Designing a nanobody against a phage tail assembly protein

Target, a phage tail assembly protein from Burkholderiales (possibly one domain of it): MEPITHTLKHPVELKNKDGDVIETITELQLKRFKGADIRAIGNAKSKGEGEMMAVMISRSAGIPPSTFDQLDGEDVTEVGVLVAGFIGGALQIGVT

Starting nanobody, numbered sequentially like the target: QVQLVESGGGPVEAGGSLRLSCAASGRTDSILLMAWFRQAPGKEREFLSVLPLFFGLPSIADSVKGRFTMSRDPAKITVYLQMNGLKPEDTAVYYCAASREGPKSLADIYEAMKDWGQGTQVTVSS

Computed backbone of the complex, before any changes:
Amino acid sequence: MEPITHTLKHPVELKNKDGDVIETITELQLKRFKGADIRAIGNAKSKGEGEMMAVMISRSAGIPPSTFDQLDGEDVTEVGVLVAGFIGGALQIGVT
Amino acid sequence: QVQLVESGGGPVEAGGSLRLSCAASGRTDSILLMAWFRQAPGKEREFLSVLPLFFGLPSIADSVKGRFTMSRDPAKITVYLQMNGLKPEDTAVYYCAASREGPKSLADIYEAMKDWGQGTQVTVSS
């Protein structure tokens, strides 16, 4: 699998329980989906486009929902364009 | 295979607004992305915005951010370009485009677009 590397315009700081920065994420590696990812994305679609985007991006980038929640909206939007190509027609049946 | 028809262009005074529409027909079930481009006389086509058809928010080019927005119909086969604060330099033919494949990067969006409309003229007078 050949992931797409996306450089964040707004890096994300990961912190421990004490509030110390333990990692700064400056880029995401966006991987194609496996069957489990497609199932999770399909389940999220019934909850709305926002939840579907959150699940798609989190699973493609291999990041937890809490990290996704910290991404700048501009980065979420740009990553959304890139991962749209990994979905293809897999979820089109339920989109209308 | 896929037909794209732009509408809503025309003359407008500087400072004014226009809303362009692009309706897709034919084999629309394979469309992943729809985008707006423009081409001023003697210039190359310029990327304006791109939107995943089934989800998400549009990515807008920096040159028009804050003035232009892109949206889609709830049925997701029609997209719009709302253009506000128009300037004479916005005068161009505006094109709708669609891709059935994901781009390899944001820089490759133009090359990913295999289906194009005929364009609609926007003319902004001072």

All structures and binding outcomes here are predictions from modeled interfaces, not measurements.

1. L32I, in the binder's CDR1, increases predicted affinity over the starting design. Leucine lies against G85 and G88 on a target helix, and isoleucine keeps those contacts while adding A84. Glycine and alanine leave a helix surface flat and exposed, and a side chain that branches closer to its backbone may cover this patch more snugly. This design becomes the incumbent, the best so far and the parent of the next.

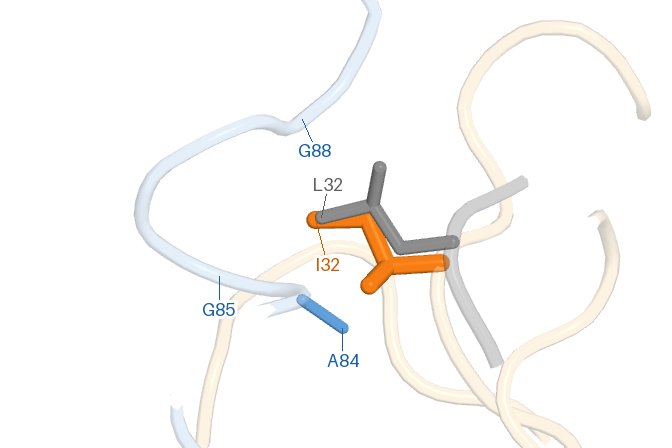
L32I beside target A84, G85 and G88, with the old side chain gray, the new one orange and target residues blue. Here and below, any dashes link polar atoms that lie close in one sampled model; the text counts only contacts that most of the models share.

2. L33D, in CDR1, is disfavored by the calculation. Leucine packs against target V81, whereas aspartate finds no stable partner, and the neighboring I32 loses target A84. A carboxylate gives up favorable hydration when placed against a valine and gets little back, which probably explains the result. L33 stays.

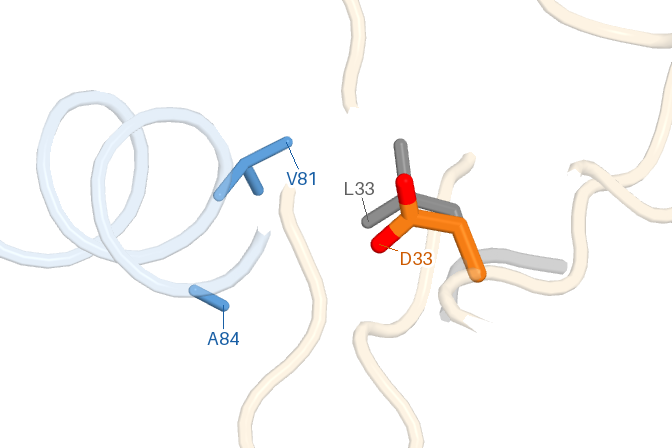
L33D with target V81 and A84.

3. With L33M+F54T+K104F+L106V, computed binding goes down. M33 still meets target V81, and T54 in CDR2 still meets target Q92, which binder L53 now joins. In CDR3, F104 only grazes the target. The clearest loss is at binder position 106: leucine spans target E78, V81 and L82, but the shorter valine reaches only E78. I32 also loses target A84. Reduced hydrophobic coverage is a plausible cause, though no single mutation can be blamed, and none is kept.

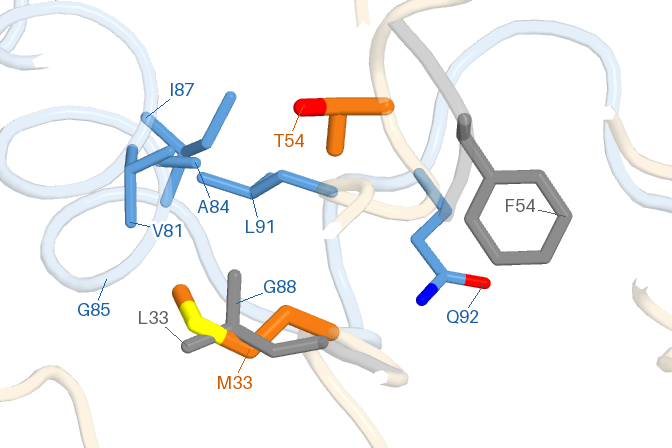
F54T and L33M among target residues including V81, A84 and Q92.

4. I32V+P52L+F54V+F55Y is predicted to diminish binding. The binder shifts on the target. F55 had occupied a nonpolar patch made of target M52, M53, M56, G80 and A84, while tyrosine contacts M53 and V76, perhaps because its hydroxyl is awkward to bury. L52 leaves target V81 for M53 and G80, V54 moves to target M52, and V32 merely brushes A84. New contacts from binder L57 and P103 apparently do not compensate, and the incumbent stands.

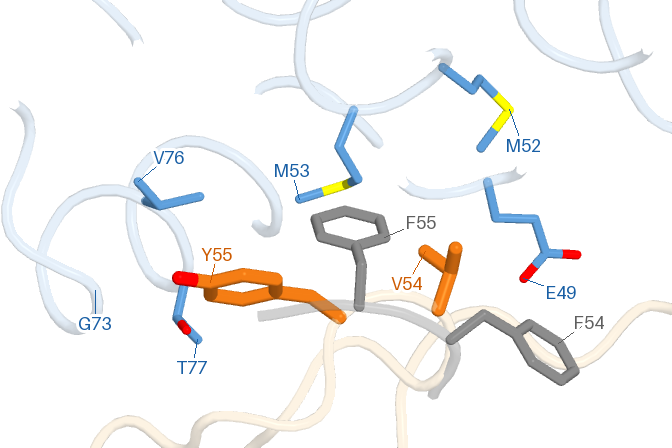
F55Y and F54V near target M52, M53 and V76, with the old binder overlaid on the new pose.

5. G56V+L57K+K104W+L106R is strongly disfavored by the calculation. No reliable binding arrangement emerges, so there are no new contacts to interpret. Of the original residues, only L106 was firmly packed, and arginine would bring a charge toward target V81 and L82. Replacing G56 could also strain CDR2, since glycine permits backbone angles that valine does not. These remain guesses, and the set is discarded.

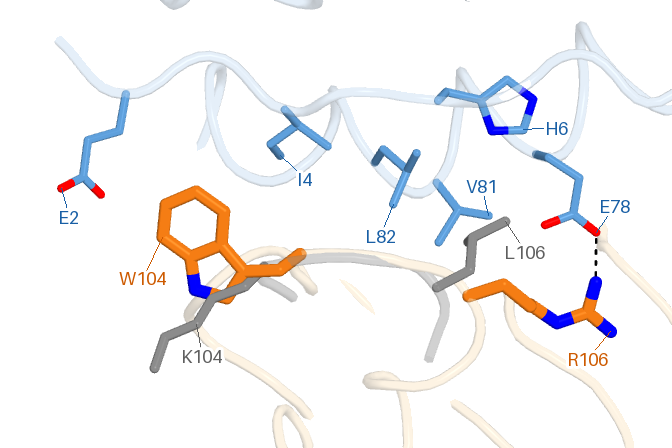
L106R and K104W with target I4, E78, V81 and L82.

6. Predicted affinity decreases with P52L+F55N, both in CDR2. The binder again changes position. Small, polar N55 leaves the target's methionine patch for E49, and L52 trades target V81 for G80. Binder F54 picks up target E49 and M53, but I32 loses G88. Giving up a hydrophobic anchor at 55 seems costly, although P52L appears in both shifted designs and may contribute. Neither is retained.

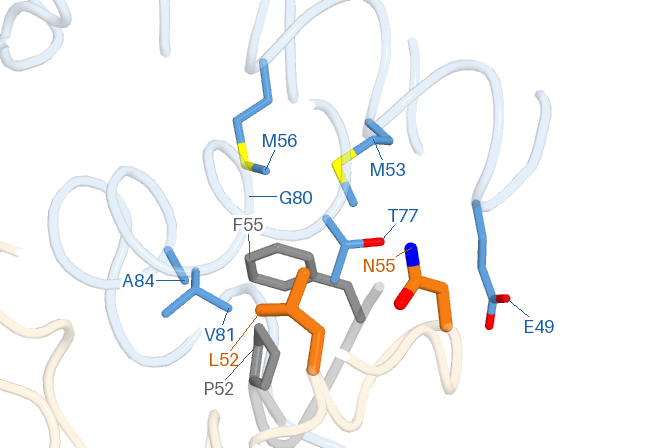
F55N and P52L near target E49, M53, M56, G80 and V81.

7. P103G, in CDR3, makes computed binding go down. Proline only skims target I4, V81 and L82, and glycine loses the light touch on V81. So small a contact change hardly explains the outcome. Glycine may also loosen the loop that presents binder L106, raising the cost of holding it in place. Proline is kept.

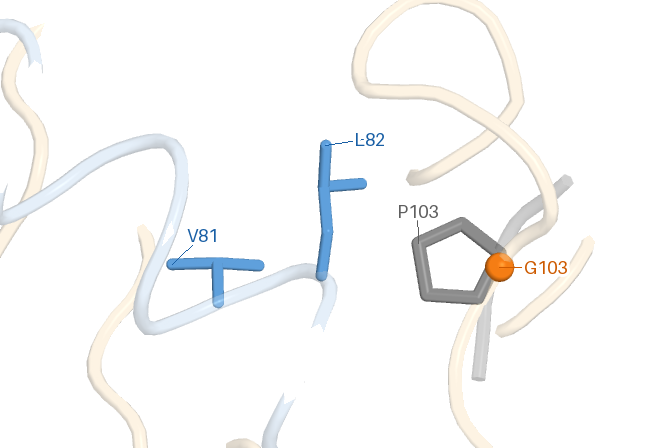
P103G beside target V81 and L82.

8. For F55M+G56V+G102N+L106W, predicted affinity decreases sharply. Several contacts look attractive: N102 hydrogen-bonds to the backbone of target G85, W106 keeps leucine's partners, and binder F54 gains target M56 and A84. M55, however, loses target M52, M56 and A84 while gaining T77. The contacts do not account for so large a drop. G56V is shared with design 5, which makes it a suspect without isolating it. The incumbent is unchanged.

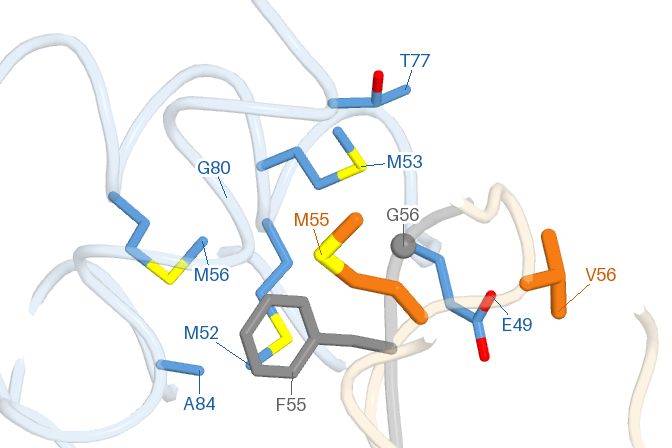
F55M and G56V near target E49, M52, M53, M56 and T77.

9. F55L+K104R+L106M is predicted to boost binding. L55 holds target M53, M56 and G80, covering less than phenylalanine did, but its neighbor F54 now packs against target M52 and M56. The smaller leucine may let the pair share the patch, whose flexible methionines can mold around nonpolar side chains. M106 preserves the contacts with target E78, V81 and L82, and R104 lightly touches the target's N-terminal stretch. The credit cannot be divided, and all three mutations enter the new incumbent.

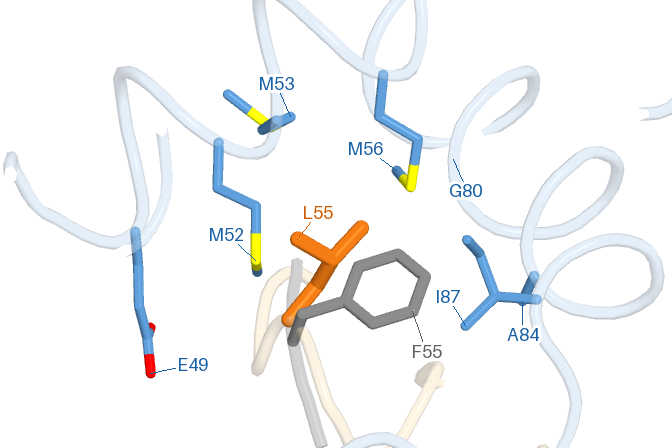
F55L with target residues including M52, M53, M56 and G80.

10. S59E+P103T leaves computed binding about level. In CDR2, S59 scarcely reaches the target, whereas glutamate hydrogen-bonds to target T77 and the backbone of E78. It also sits near E78's negative charge. T103 retains proline's light contacts, and binder R104 gains hydrogen bonds to the backbone of target E2 and P3, but M106 loses target L82. Repulsion and lost packing may cancel the polar gains. Design 9 remains the incumbent.

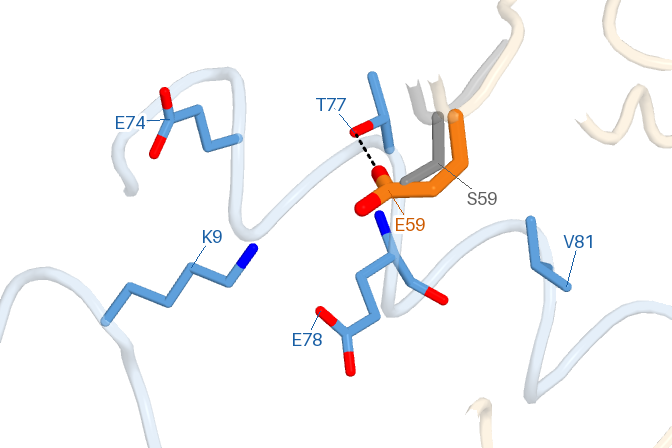
S59E with target K9, E74, T77, E78 and V81.

11. The calculation is essentially indifferent to P52I+F54Y+S59R. I52 adds target G80 to proline's V81 and A84. Y54 keeps most of phenylalanine's packing and hydrogen-bonds to the backbone of target A84. R59 forms salt bridges with target E74 and E78, though it approaches the positive K9. Meanwhile, I32 loses target G85 and G88, and M106 loses L82. Exposed salt bridges compete with water and may only offset those losses. Nothing is carried forward.

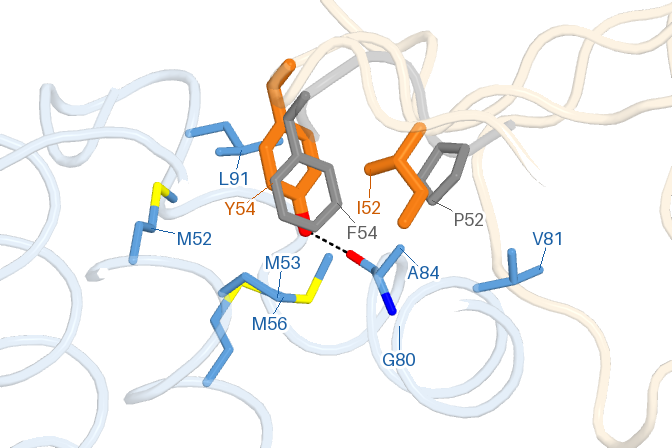
F54Y and P52I against target M52, M56, G80, V81 and A84.

12. With I32Y+L57M+P58N, computed binding falls steeply. Y32 keeps target A84 and G85 but loses G88. In CDR2, M57 has the same partners as leucine, N58 stays peripheral, and L55 loses target M56 while G56 gains a backbone hydrogen bond to target E49. A bulky ring may sit poorly on the flat helix face, but these modest changes leave the size of the drop unexplained. The incumbent holds.

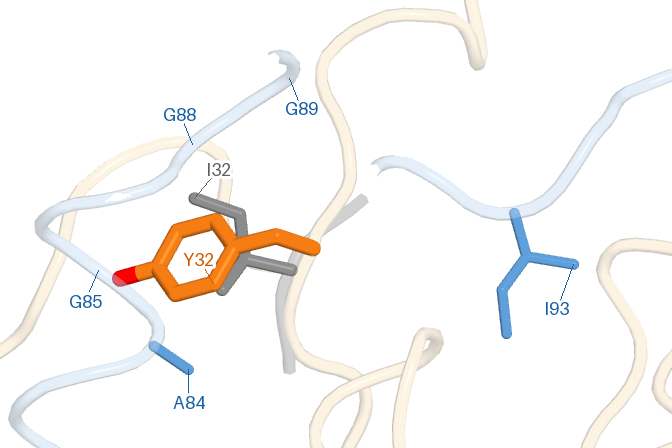
I32Y beside target A84, G85 and G88.

13. D29G, in CDR1, has little effect on predicted affinity. Aspartate has no persistent target contact in the incumbent, and glycine only brushes target Q92. Binder L55 picks up target M52 without a clear benefit. The side chain at 29 appears to contribute little, and the mutation is not adopted.

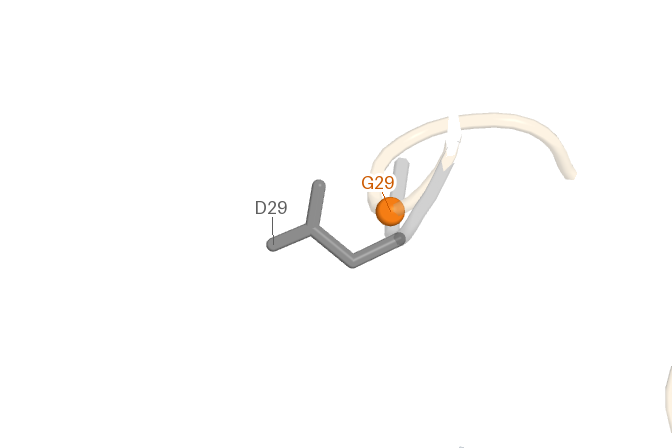
D29G, with no target residue close enough to be drawn.

14. P52V+P58A, both in CDR2, is favored by the calculation. V52 packs against target V81 and A84 just as proline did, and A58 remains at the edge of target T77. Elsewhere, binder L57 gains target G80 and P103 settles onto V81, while I32 loses G85 and L55 loses M56. The contacts offer no clear explanation, but removing the proline rings may let the loop seat more comfortably. Both mutations pass into the new incumbent.

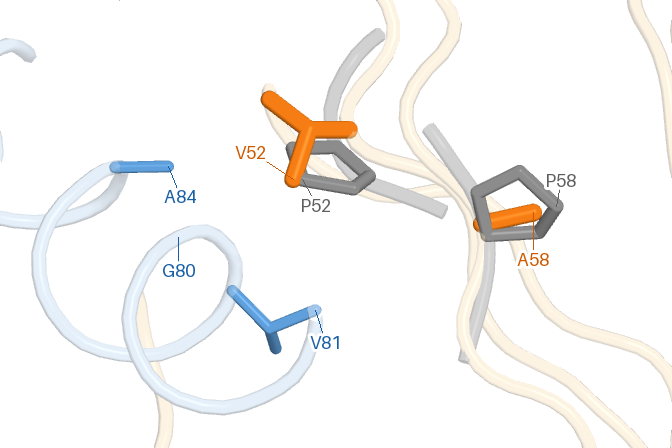
P52V and P58A with target G80, V81 and A84.

15. I32V+L57N+R104L+S105F is predicted to diminish binding greatly. V32 retains target A84. N57 keeps target M53 but gives up leucine's contacts with T77 and G80. In CDR3, L104 packs against target I4, and F105 only grazes T5 and L82. The loss at 57 is the most visible change, but it need not be the cause, since the altered CDR1 and CDR3 residues could matter too. All are dropped.

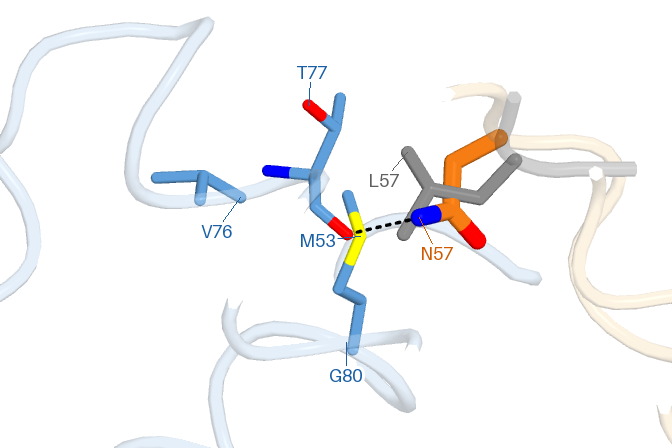
L57N near target M53, V76, T77 and G80.

16. D29G, now on the design 14 background, again leaves predicted affinity nearly unchanged. This time aspartate has the faint contact with target Q92 and glycine has none. Agreement across both backgrounds supports reading position 29 as peripheral. D29 stays.

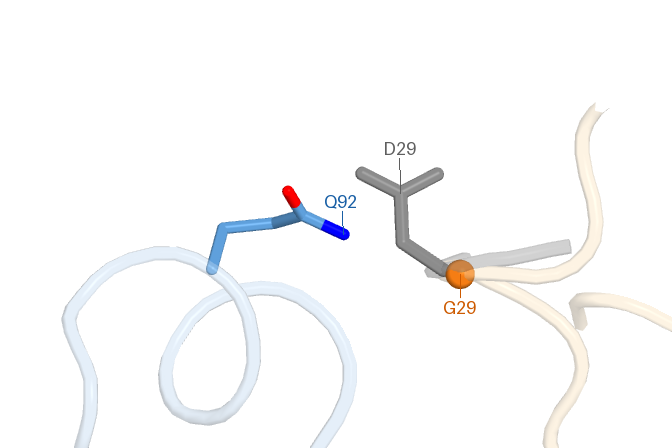
D29G beside target Q92.

17. The calculation strongly disfavors F54S+S59R. F54 had been packed against target M52, M56, A84, I87 and T96, while serine barely reaches E49 and L91. R59 again forms salt bridges with target E74 and E78, and M106 again loses L82. Because S59R was tolerated in design 11, where position 54 remained aromatic, removal of the ring is the likelier cause. The incumbent is retained.

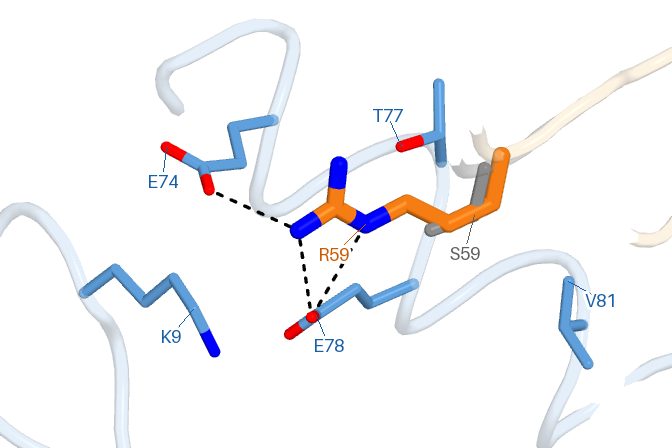
S59R with target K9, E74, T77 and E78.

18. With S30D+L57S+E101R+Y110E, computed binding goes up. D30 in CDR1 only skims target Q92, and neither R101 nor E110 in CDR3 makes a lasting target contact. S57 keeps M53 but loses target T77 and G80, just as N57 did, so that loss alone is unlikely to explain design 15. Framework residue D62 gains a salt bridge with target K9. Altered charge or loop shape may help, but the contacts single out no mutation. This design becomes the incumbent.

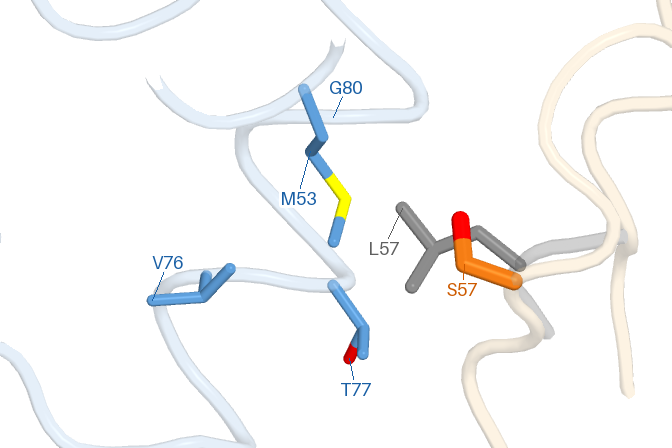
L57S near target M53, V76, T77 and G80.

Design 18 is the best overall, with a confidently modeled interface and predicted binding far stronger than at the start. It carries S30D+L32I+P52V+F55L+L57S+P58A+E101R+K104R+L106M+Y110E.

Final sequence: QVQLVESGGGPVEAGGSLRLSCAASGRTDDIILMAWFRQAPGKEREFLSVLVLFLGSASIADSVKGRFTMSRDPAKITVYLQMNGLKPEDTAVYYCAASRRGPRSMADIEEAMKDWGQGTQVTVSS

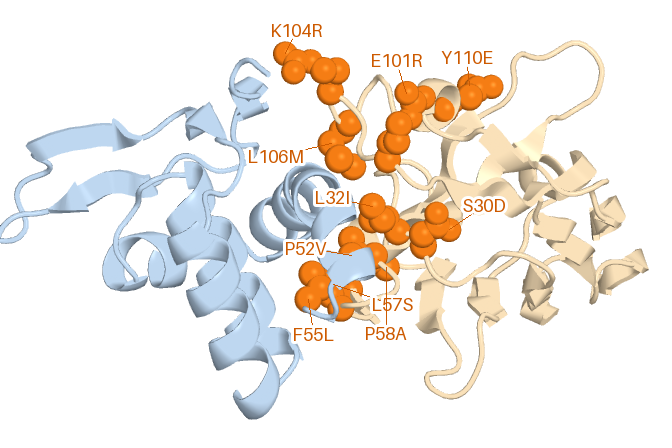
The final complex, with the target pale blue, the binder pale orange and side chains that differ from the start as orange spheres.

The predictions favor a binder that covers the target's nonpolar helical surface. Over target M52, M53, M56, A84 and I87, they favor an aromatic residue at binder position 54 paired with leucine at 55. Around target V81, they favor the nonpolar side chains of binder L33, V50, V52 and P103, with isoleucine at 32 against target A84. Position 106 appears to need a medium-length hydrophobic chain, leucine or methionine, that reaches across target E78, V81 and L82.

At the rim, binder framework residues D62, K65 and R72 form modeled salt bridges with target K9, E74 and E49, respectively. Designs adding polar bonds from position 59 bring no net predicted gain, position 29 tolerates glycine, and serine can serve at 57.

The calculation argues most directly against aspartate at 33 and glycine at 103. Less certainly, because they were tested only in combinations, it argues against small side chains at 54, polar ones at 55, leucine at 52, valine at 56, tyrosine or valine at 32, and short, charged or very bulky residues at 106. Preserving hydrophobic packing is generally a better guide to predicted affinity here than adding hydrogen bonds or salt bridges.